A binder for this site on mitochondrial ATP synthase subunit s had to cover a broad stretch of aromatic and aliphatic side chains while satisfying the polar groups scattered among them. The design was a helical minibinder of 82 residues. All structures and effects on binding described here were computed estimates, not measurements.

Target sequence: MMLFGKISQQLFSLKRLPWSCDSRYFWGWLNAVFNKVDYERIRAVGPDRAASEWLLRCGATVRYHGQERWQKDYNQLPTGPLDKYKIQAIDATDSCIMNIGFDHMEGLEHVEKIKLCKCHYIEDDCLLRISQLEKLQKSLLEMEIISCGNVTDKGIVALRHLRNLKYLLLSDLPGVREKENIVQVFKTTLPSLELELQLK

Starting binder: SMDELILRIIKVGKEGNEESNEKVLEALIEFFSEIDDEEFEEFLERFREYFFEYVSGEGVEEQLIKNKVQLKNLYKRVKSFQ

This is the structural model for those sequences.
Amino acid sequence: MMLFGKISQQLFSLKRLPWSCDSRYFWGWLNAVFNKVDYERIRAVGPDRAASEWLLRCGATVRYHGQERWQKDYNQLPTGPLDKYKIQAIDATDSCIMNIGFDHMEGLEHVEKIKLCKCHYIEDDCLLRISQLEKLQKSLLEMEIISCGNVTDKGIVALRHLRNLKYLLLSDLPGVREKENIVQVFKTTLPSLELELQLK
Amino acid sequence: SMDELILRIIKVGKEGNEESNEKVLEALIEFFSEIDDEEFEEFLERFREYFFEYVSGEGVEEQLIKNKVQLKNLYKRVKSFQ
Repeated sequence: MMLFGKISQQLFSLKRLPWSCDSRYFWGWLNAVFNKVDYERIRAVGPDRAASEWLLRCGATVRYHGQERWQKDYNQLPTGPLDKYKIQAIDATDSCIMNIGFDHMEGLEHVEKIKLCKCHYIEDDCLLRISQLEKLQKSLLEMEIISCGNVTDKGIVALRHLRNLKYLLLSDLPGVREKENIVQVFKTTLPSLELELQLK
Repeated sequence: SMDELILRIIKVGKEGNEESNEKVLEALIEFFSEIDDEEFEEFLERFREYFFEYVSGEGVEEQLIKNKVQLKNLYKRVKSFQ
């Protein structure tokens, strides 16, 4: 009871009925619960803490500016001053983050690195959303997208709007068809970008 | 039992609603709180076996992978409170 109450409180208190058609069934419902944006929580604890909570409950990890250690334990997230801990890097390897969760990133001003590896819920709309976040366009320097089977050329090309991006790794992306076009797009729009392609 | 829980999860994966989803999640959290990592790996293997017995069609392998990611996330969350 006590353990269930704590875990349930973390999951159900963030629950807002997602109205997407896939959230009716258990798996879609559960993933929507994991990804749900709680704007009252963001207002209460700030965007970096709220995003850290979202990322860690979805199985991702974060690293704060000025720290070498990755935060991977939800219960050990720092409790100090809310404005002290700014997310610098996100490692979403094997996580269940999905499109509805990406509004958590709207207020993040200091994110410099994002790794998406084996993210089975990531589709082009996630990359489109990332590319449209003005604060992230200014702060993001490095991105890796590895083994994300539902990403296509459309999502990759959207990343051209990340005007400060200095490094982009694209590896094992079966949905990418025209890699020569991708090279040309980035050569034209981000000429200083180091683009690393490990595609077949 | 483990098998009974797995069959409930598969059922709500096909025809669940918010009320039944919450009840299955409650049962799953309680079960995960009582087992160790070796038993969890056994749970995942049995889940895979039942999944292929009752779920078929295009994309079933990807759906299994997605379901296992969610189960692993939930298990990690449960064990972090212990």

Below, labels such as F26 always denote target residues, and binder residues are identified by position. The binder's first two helices met F26 and W29, while its fourth ran from H120 and Y121 past W27 to I7. Each mutant was made from, and compared with, the best design so far, termed the incumbent.

The first mutant combined N to P at position 21, in helix 2, with K to R at position 66, in helix 4. The asparagine had hydrogen-bonded to the R24 backbone, and the lysine had rested on H120 and Y121. The prediction placed this mutant below the incumbent. Arginine added a salt bridge to E123, but proline gave up the bond to R24 and may also have strained its helix.

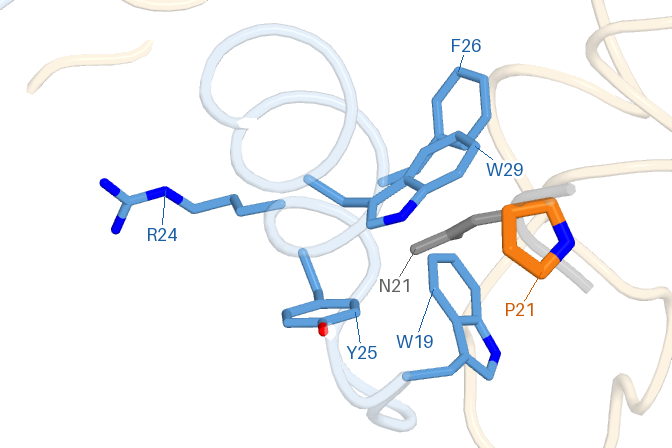
N to P at position 21 near target R24, F26 and W29, with the old side chain gray, the new one orange and target residues blue. Each close-up shows one of several predicted models, with close polar atoms joined by dashes; some don't hold up in repeat predictions, and the text doesn't count them.

The substitutions K to S at position 14 and E to W at position 18 replaced residues that had only grazed Y25 (the lysine) and K15 and W29 (the glutamate). The predicted interface was far worse than the incumbent's. No reliable pose emerged, so contacts could not explain the loss.

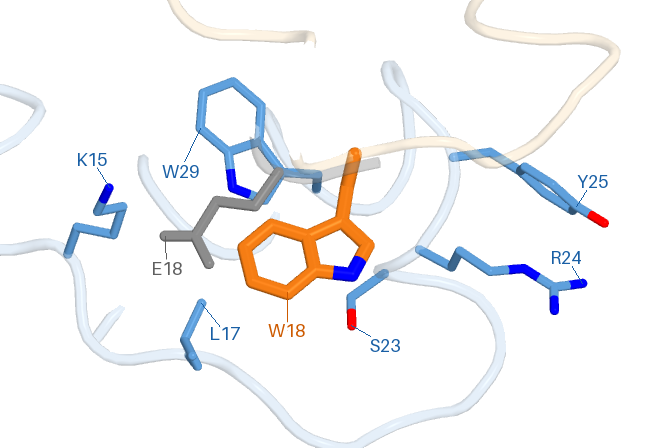
E to W at position 18, overlaid on the earlier pose, near target K15, R24, Y25 and W29.

Next came V to I at position 24, which lay against F26, and Q to E at position 63, which brushed W27. The computed outcome was a decline in binding. Isoleucine still met F26 and glutamate made no lasting contact, leaving the cause unclear.

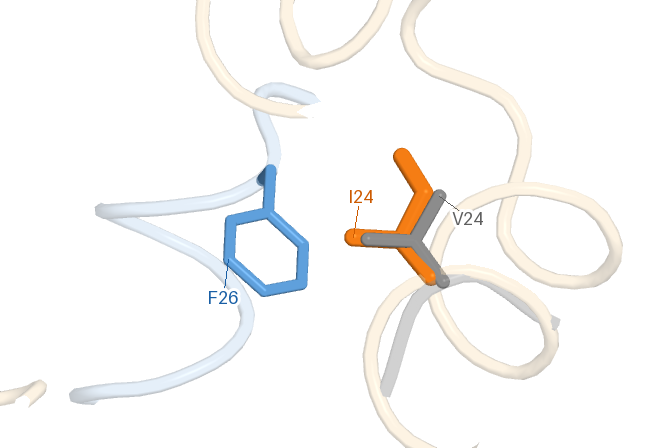
V to I at position 24 beside target F26.

Another mutant carried I to A at position 29, which had covered F4 and I7, and L to M at position 74, which had scarcely reached L11. It was expected to bind less tightly. Methionine reached F12 and L30, but alanine retained only I7, and positions 78 and 81 lost that residue. Thinner coverage of the target's first helix was a plausible cause.

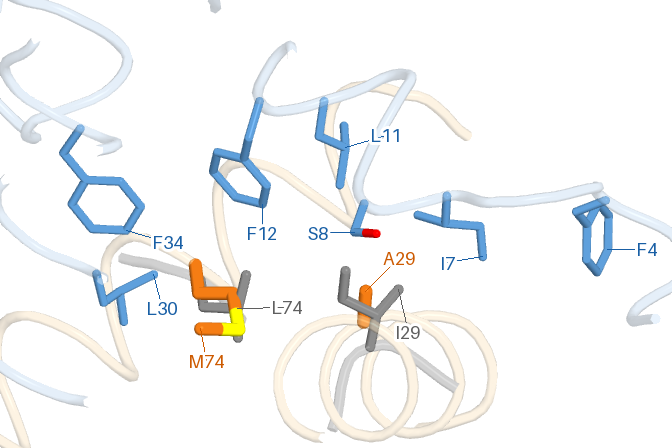
I to A at position 29 and L to M at position 74, with target F4, I7, F12 and L30.

The substitution E to K at position 15, in light contact with Y25, was paired with N to P at position 21, the partner of the R24 backbone. The pair appeared strongly unfavorable to predicted binding. The pose shifted, lysine found no stable partner, and contacts with F12 and I7 were lost elsewhere. Both proline mutants thus lacked the R24 bond, although neither tested proline alone.

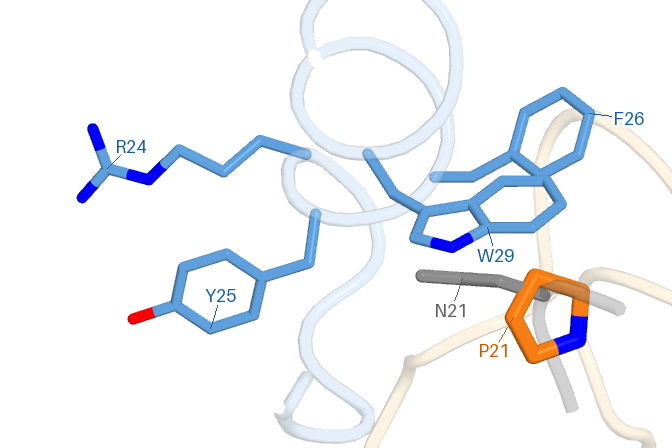
N to P at position 21 with target R24, Y25, F26 and W29.

In helix 4, N to Q at position 73 altered a hydrogen-bond partner of the C58 backbone, and V to Y at position 78 altered a contact with I7. Modelled binding was reduced. In a shifted pose, glutamine lay on C58 and G59 without the bond, and tyrosine held no contact. Both side chains may have been too long for their sites.

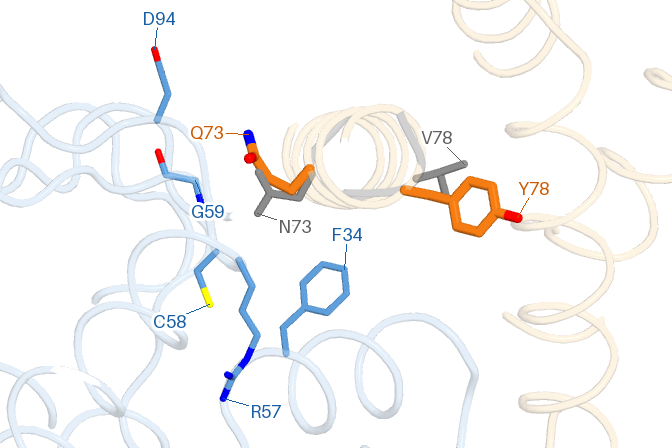
N to Q at position 73 and V to Y at position 78, with the old binder overlaid on the new pose, near target R57, C58 and G59.

The next mutant joined V to L at position 24, against F26, with Q to L at position 70. The glutamine had touched N31 and hydrogen-bonded to Y121 and the W27 backbone. The prediction ranked this mutant above the incumbent, and both substitutions were carried forward. Position 24 kept F26, while the leucine at position 70 nestled among W27, L30, N31, F34, C96 and Y121. The backbone at position 13 also gained a bond to that of F26. Filling a largely nonpolar pocket probably outweighed the lost hydrogen bonds, though neither substitution was isolated.

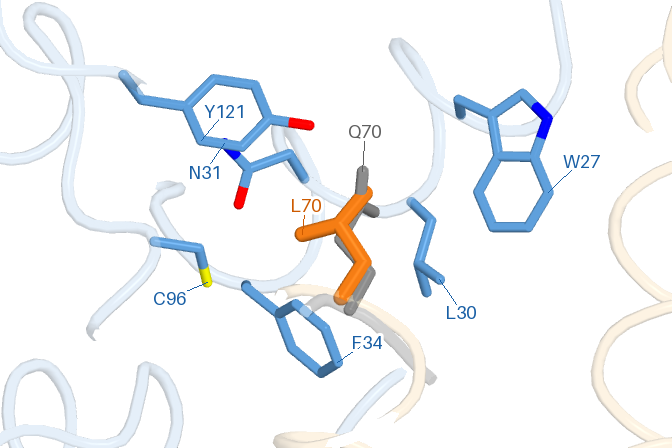
Q to L at position 70 amid target W27, L30, F34, C96 and Y121.

The new incumbent received L to M at position 25, which had contacted F12, W29 and L30, and L to N at position 70, in the pocket just described. The modelled interface was much poorer. Methionine touched only F26 and W29. Asparagine restored glutamine's hydrogen bonds but left L30, F34 and C96 uncovered, suggesting that polar bonds were a poor exchange for nonpolar contact here.

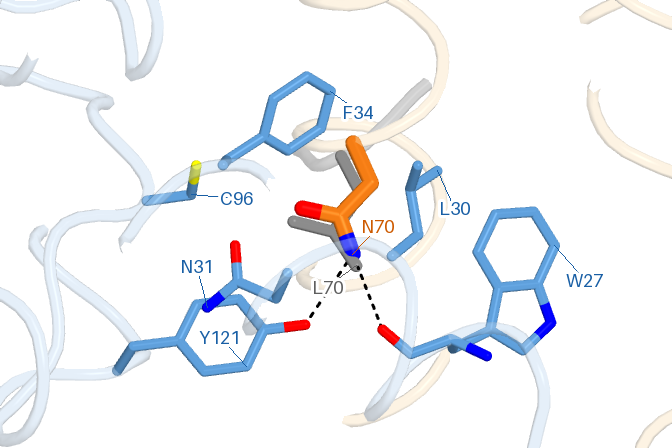
L to N at position 70 with target W27, N31, F34 and Y121.

A further mutant had E to L at position 26, then without a stable contact, and F to N at position 81, whose ring lay against L3, I7, Q10 and N75. The predicted result was weaker binding. The pose moved, leucine found no partner, and asparagine merely skimmed N75. The ring may have anchored this end of helix 4.

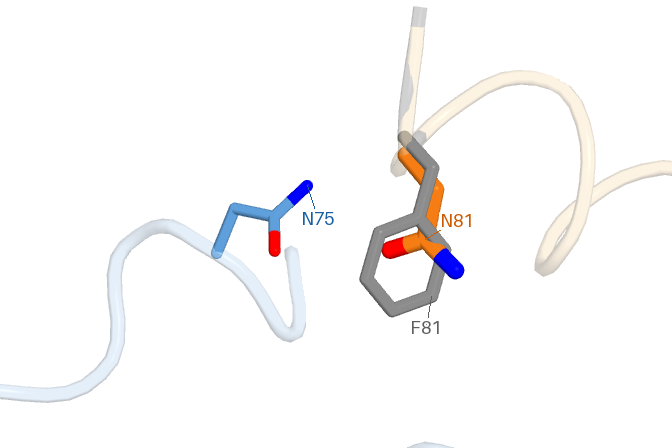
F to N at position 81, with the old binder overlaid on the new pose, near target N75.

With S to Q at position 33, marginally touching L3, and L to M at position 74, now resting on F34, the binder was expected to hold the target less well. Glutamine only grazed I7, methionine traded F34 for L30, and position 9 lost F26. Methionine had accompanied a decline twice, but its own share was uncertain.

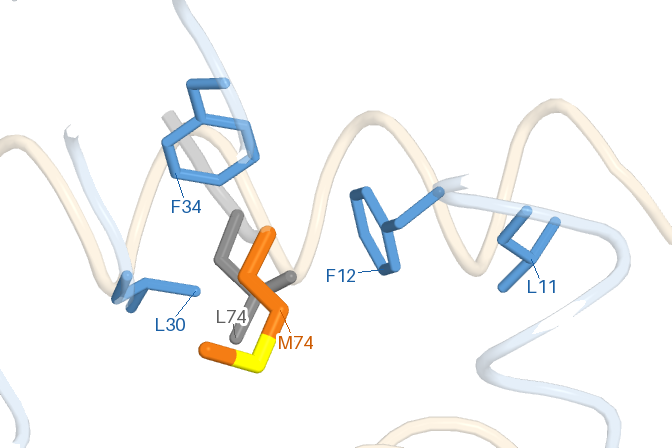
L to M at position 74 near target L30 and F34.

The substitution L to V at position 25, against F12, W29 and L30, was made with L to T at position 71, against W27. Together they seemed highly unfavorable in the model. Valine exchanged L30 for F26 and threonine kept W27, but the bonds to the R24 and F26 backbones disappeared. These shorter, beta-branched residues may have seated the helices poorly.

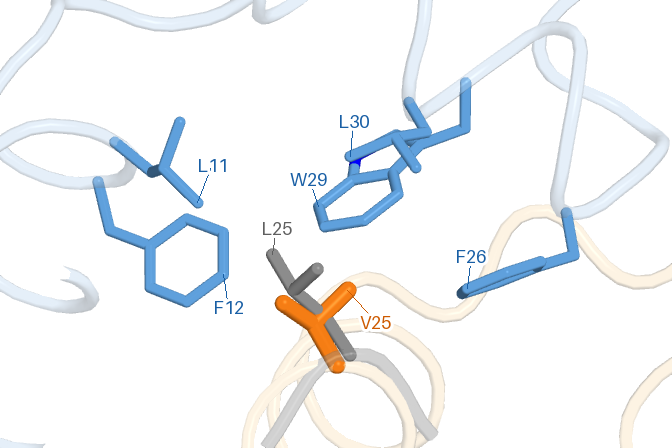
L to V at position 25 with target F12, F26, W29 and L30.

Next were N to Q at position 17, a loop residue skimming R24, and V to F at position 69, which met C96. Predicted binding fell. Glutamine remained peripheral and phenylalanine extended to D94 and S95, but bonds to R24, F26 and N150 were lost elsewhere. The ring's bulk may have disturbed the fit.

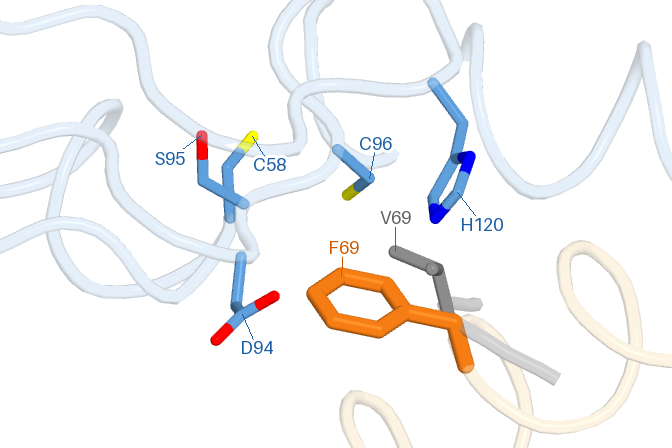
V to F at position 69 near target D94, S95 and C96.

The substitutions L to Y at position 28 and L to Y at position 70 replaced, respectively, a contact with F26 and the occupant of the pocket between W27 and Y121. The calculation put this mutant far below the incumbent. No dependable pose was obtained, so crowding by the larger rings remained a conjecture.

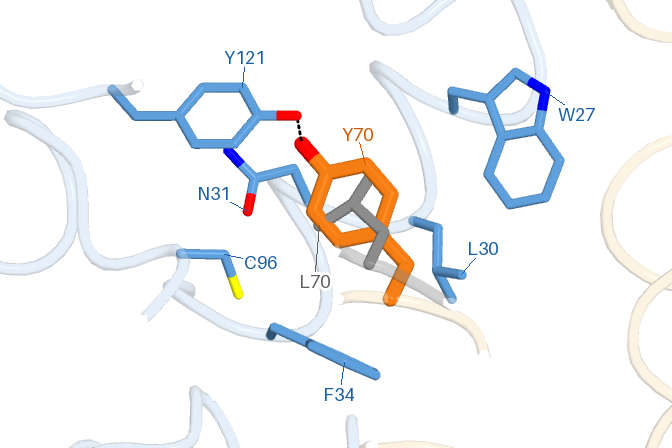
L to Y at position 70 with target W27, L30, F34 and Y121.

Another mutant combined G to L at position 13, whose backbone bonded to that of F26, with N to W at position 17, at the edge of R24. Its computed interface was much worse. The pose changed, both the F26 and R24 bonds vanished, leucine held no contact, and tryptophan only brushed Y25. Glycine had probably allowed a close backbone approach that leucine obstructed.

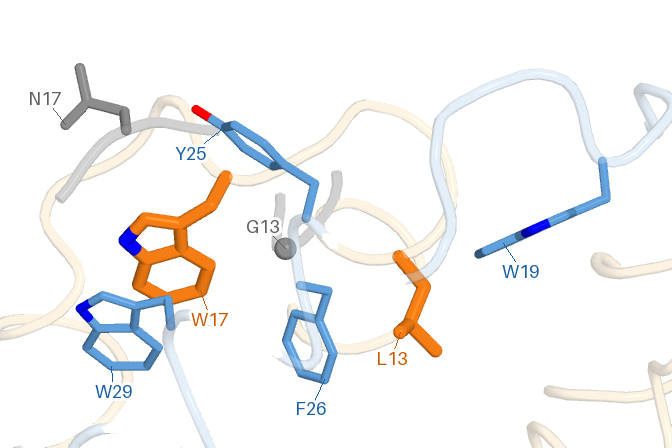
G to L at position 13 and N to W at position 17, with the old binder overlaid on the new pose, near target Y25 and F26.

Helix 4 then received N to Q at position 67, which lay on W27, and R to L at position 77, which touched Y74 and hydrogen-bonded to Q10. The predicted outcome was an improvement, and both substitutions were carried forward. Glutamine added a hydrogen bond to W27, and leucine contacted L11 and Y74. Nearby, position 80 gained bonds to D73 and the N75 backbone, and position 81 reached Y74. Glutamine's longer reach and leucine's nonpolar fit could each have contributed.

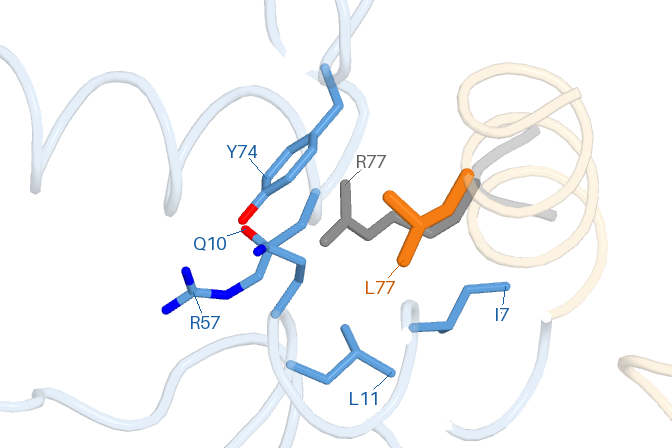
R to L at position 77 with target Q10, L11 and Y74.

The substitution K to L at position 66, against H120 and Y121, was paired with F to L at position 81, against I7, Q10, Y74 and N75. This mutant was expected to bind less strongly. Position 66 kept its contacts, but position 81 now met only K6 and I7, and position 80 lost its newly gained bonds. As with asparagine, removal of the ring appeared to loosen the helix end.

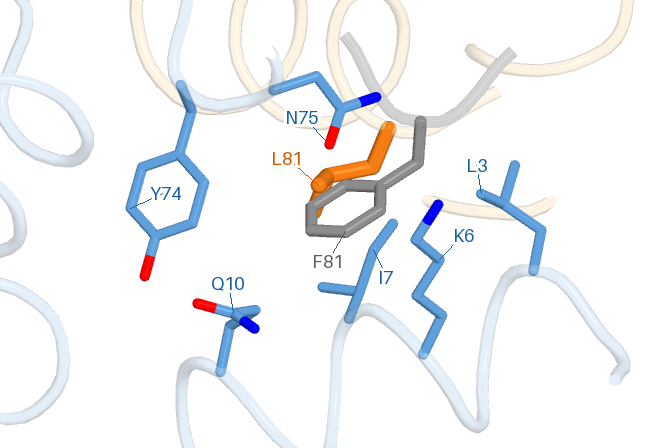
F to L at position 81 near target K6, I7, Y74 and N75.

The best design therefore carried V to L at position 24, N to Q at position 67, Q to L at position 70 and R to L at position 77. It had a confidently modelled interface and was predicted to bind far better than the starting design.

Final binder: SMDELILRIIKVGKEGNEESNEKLLEALIEFFSEIDDEEFEEFLERFREYFFEYVSGEGVEEQLIKQKVLLKNLYKLVKSFQ

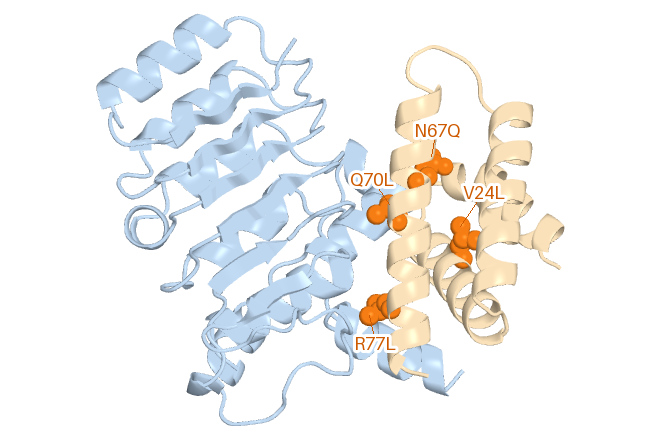
The whole final complex, with the target pale blue, the binder pale orange and side chains that differ from the start as orange spheres.

Because substitutions came in pairs, preferences at single positions remained inferences. The predictions favored leucine at position 70, in the pocket lined by W27, F34, C96 and Y121, and at position 77, against L11 and Y74. They also favored aliphatic coverage of F26 by positions 24 and 28, W29 by position 25, W27 by position 71, F34 by position 74, and I7 by positions 29 and 78, with an aromatic ring at position 81. Polar groups suited sites with a specific partner: asparagine at positions 21 and 73 for the R24 and C58 backbones, glutamine at position 67 for W27, and serine at position 80 for D73 and N75. Glycine at position 13 accommodated backbone pairing with F26. The predictions argued against proline at position 21, a polar residue at position 70, smaller side chains at positions 25, 29 and 81, and added bulk at positions 13, 28, 69 and 78.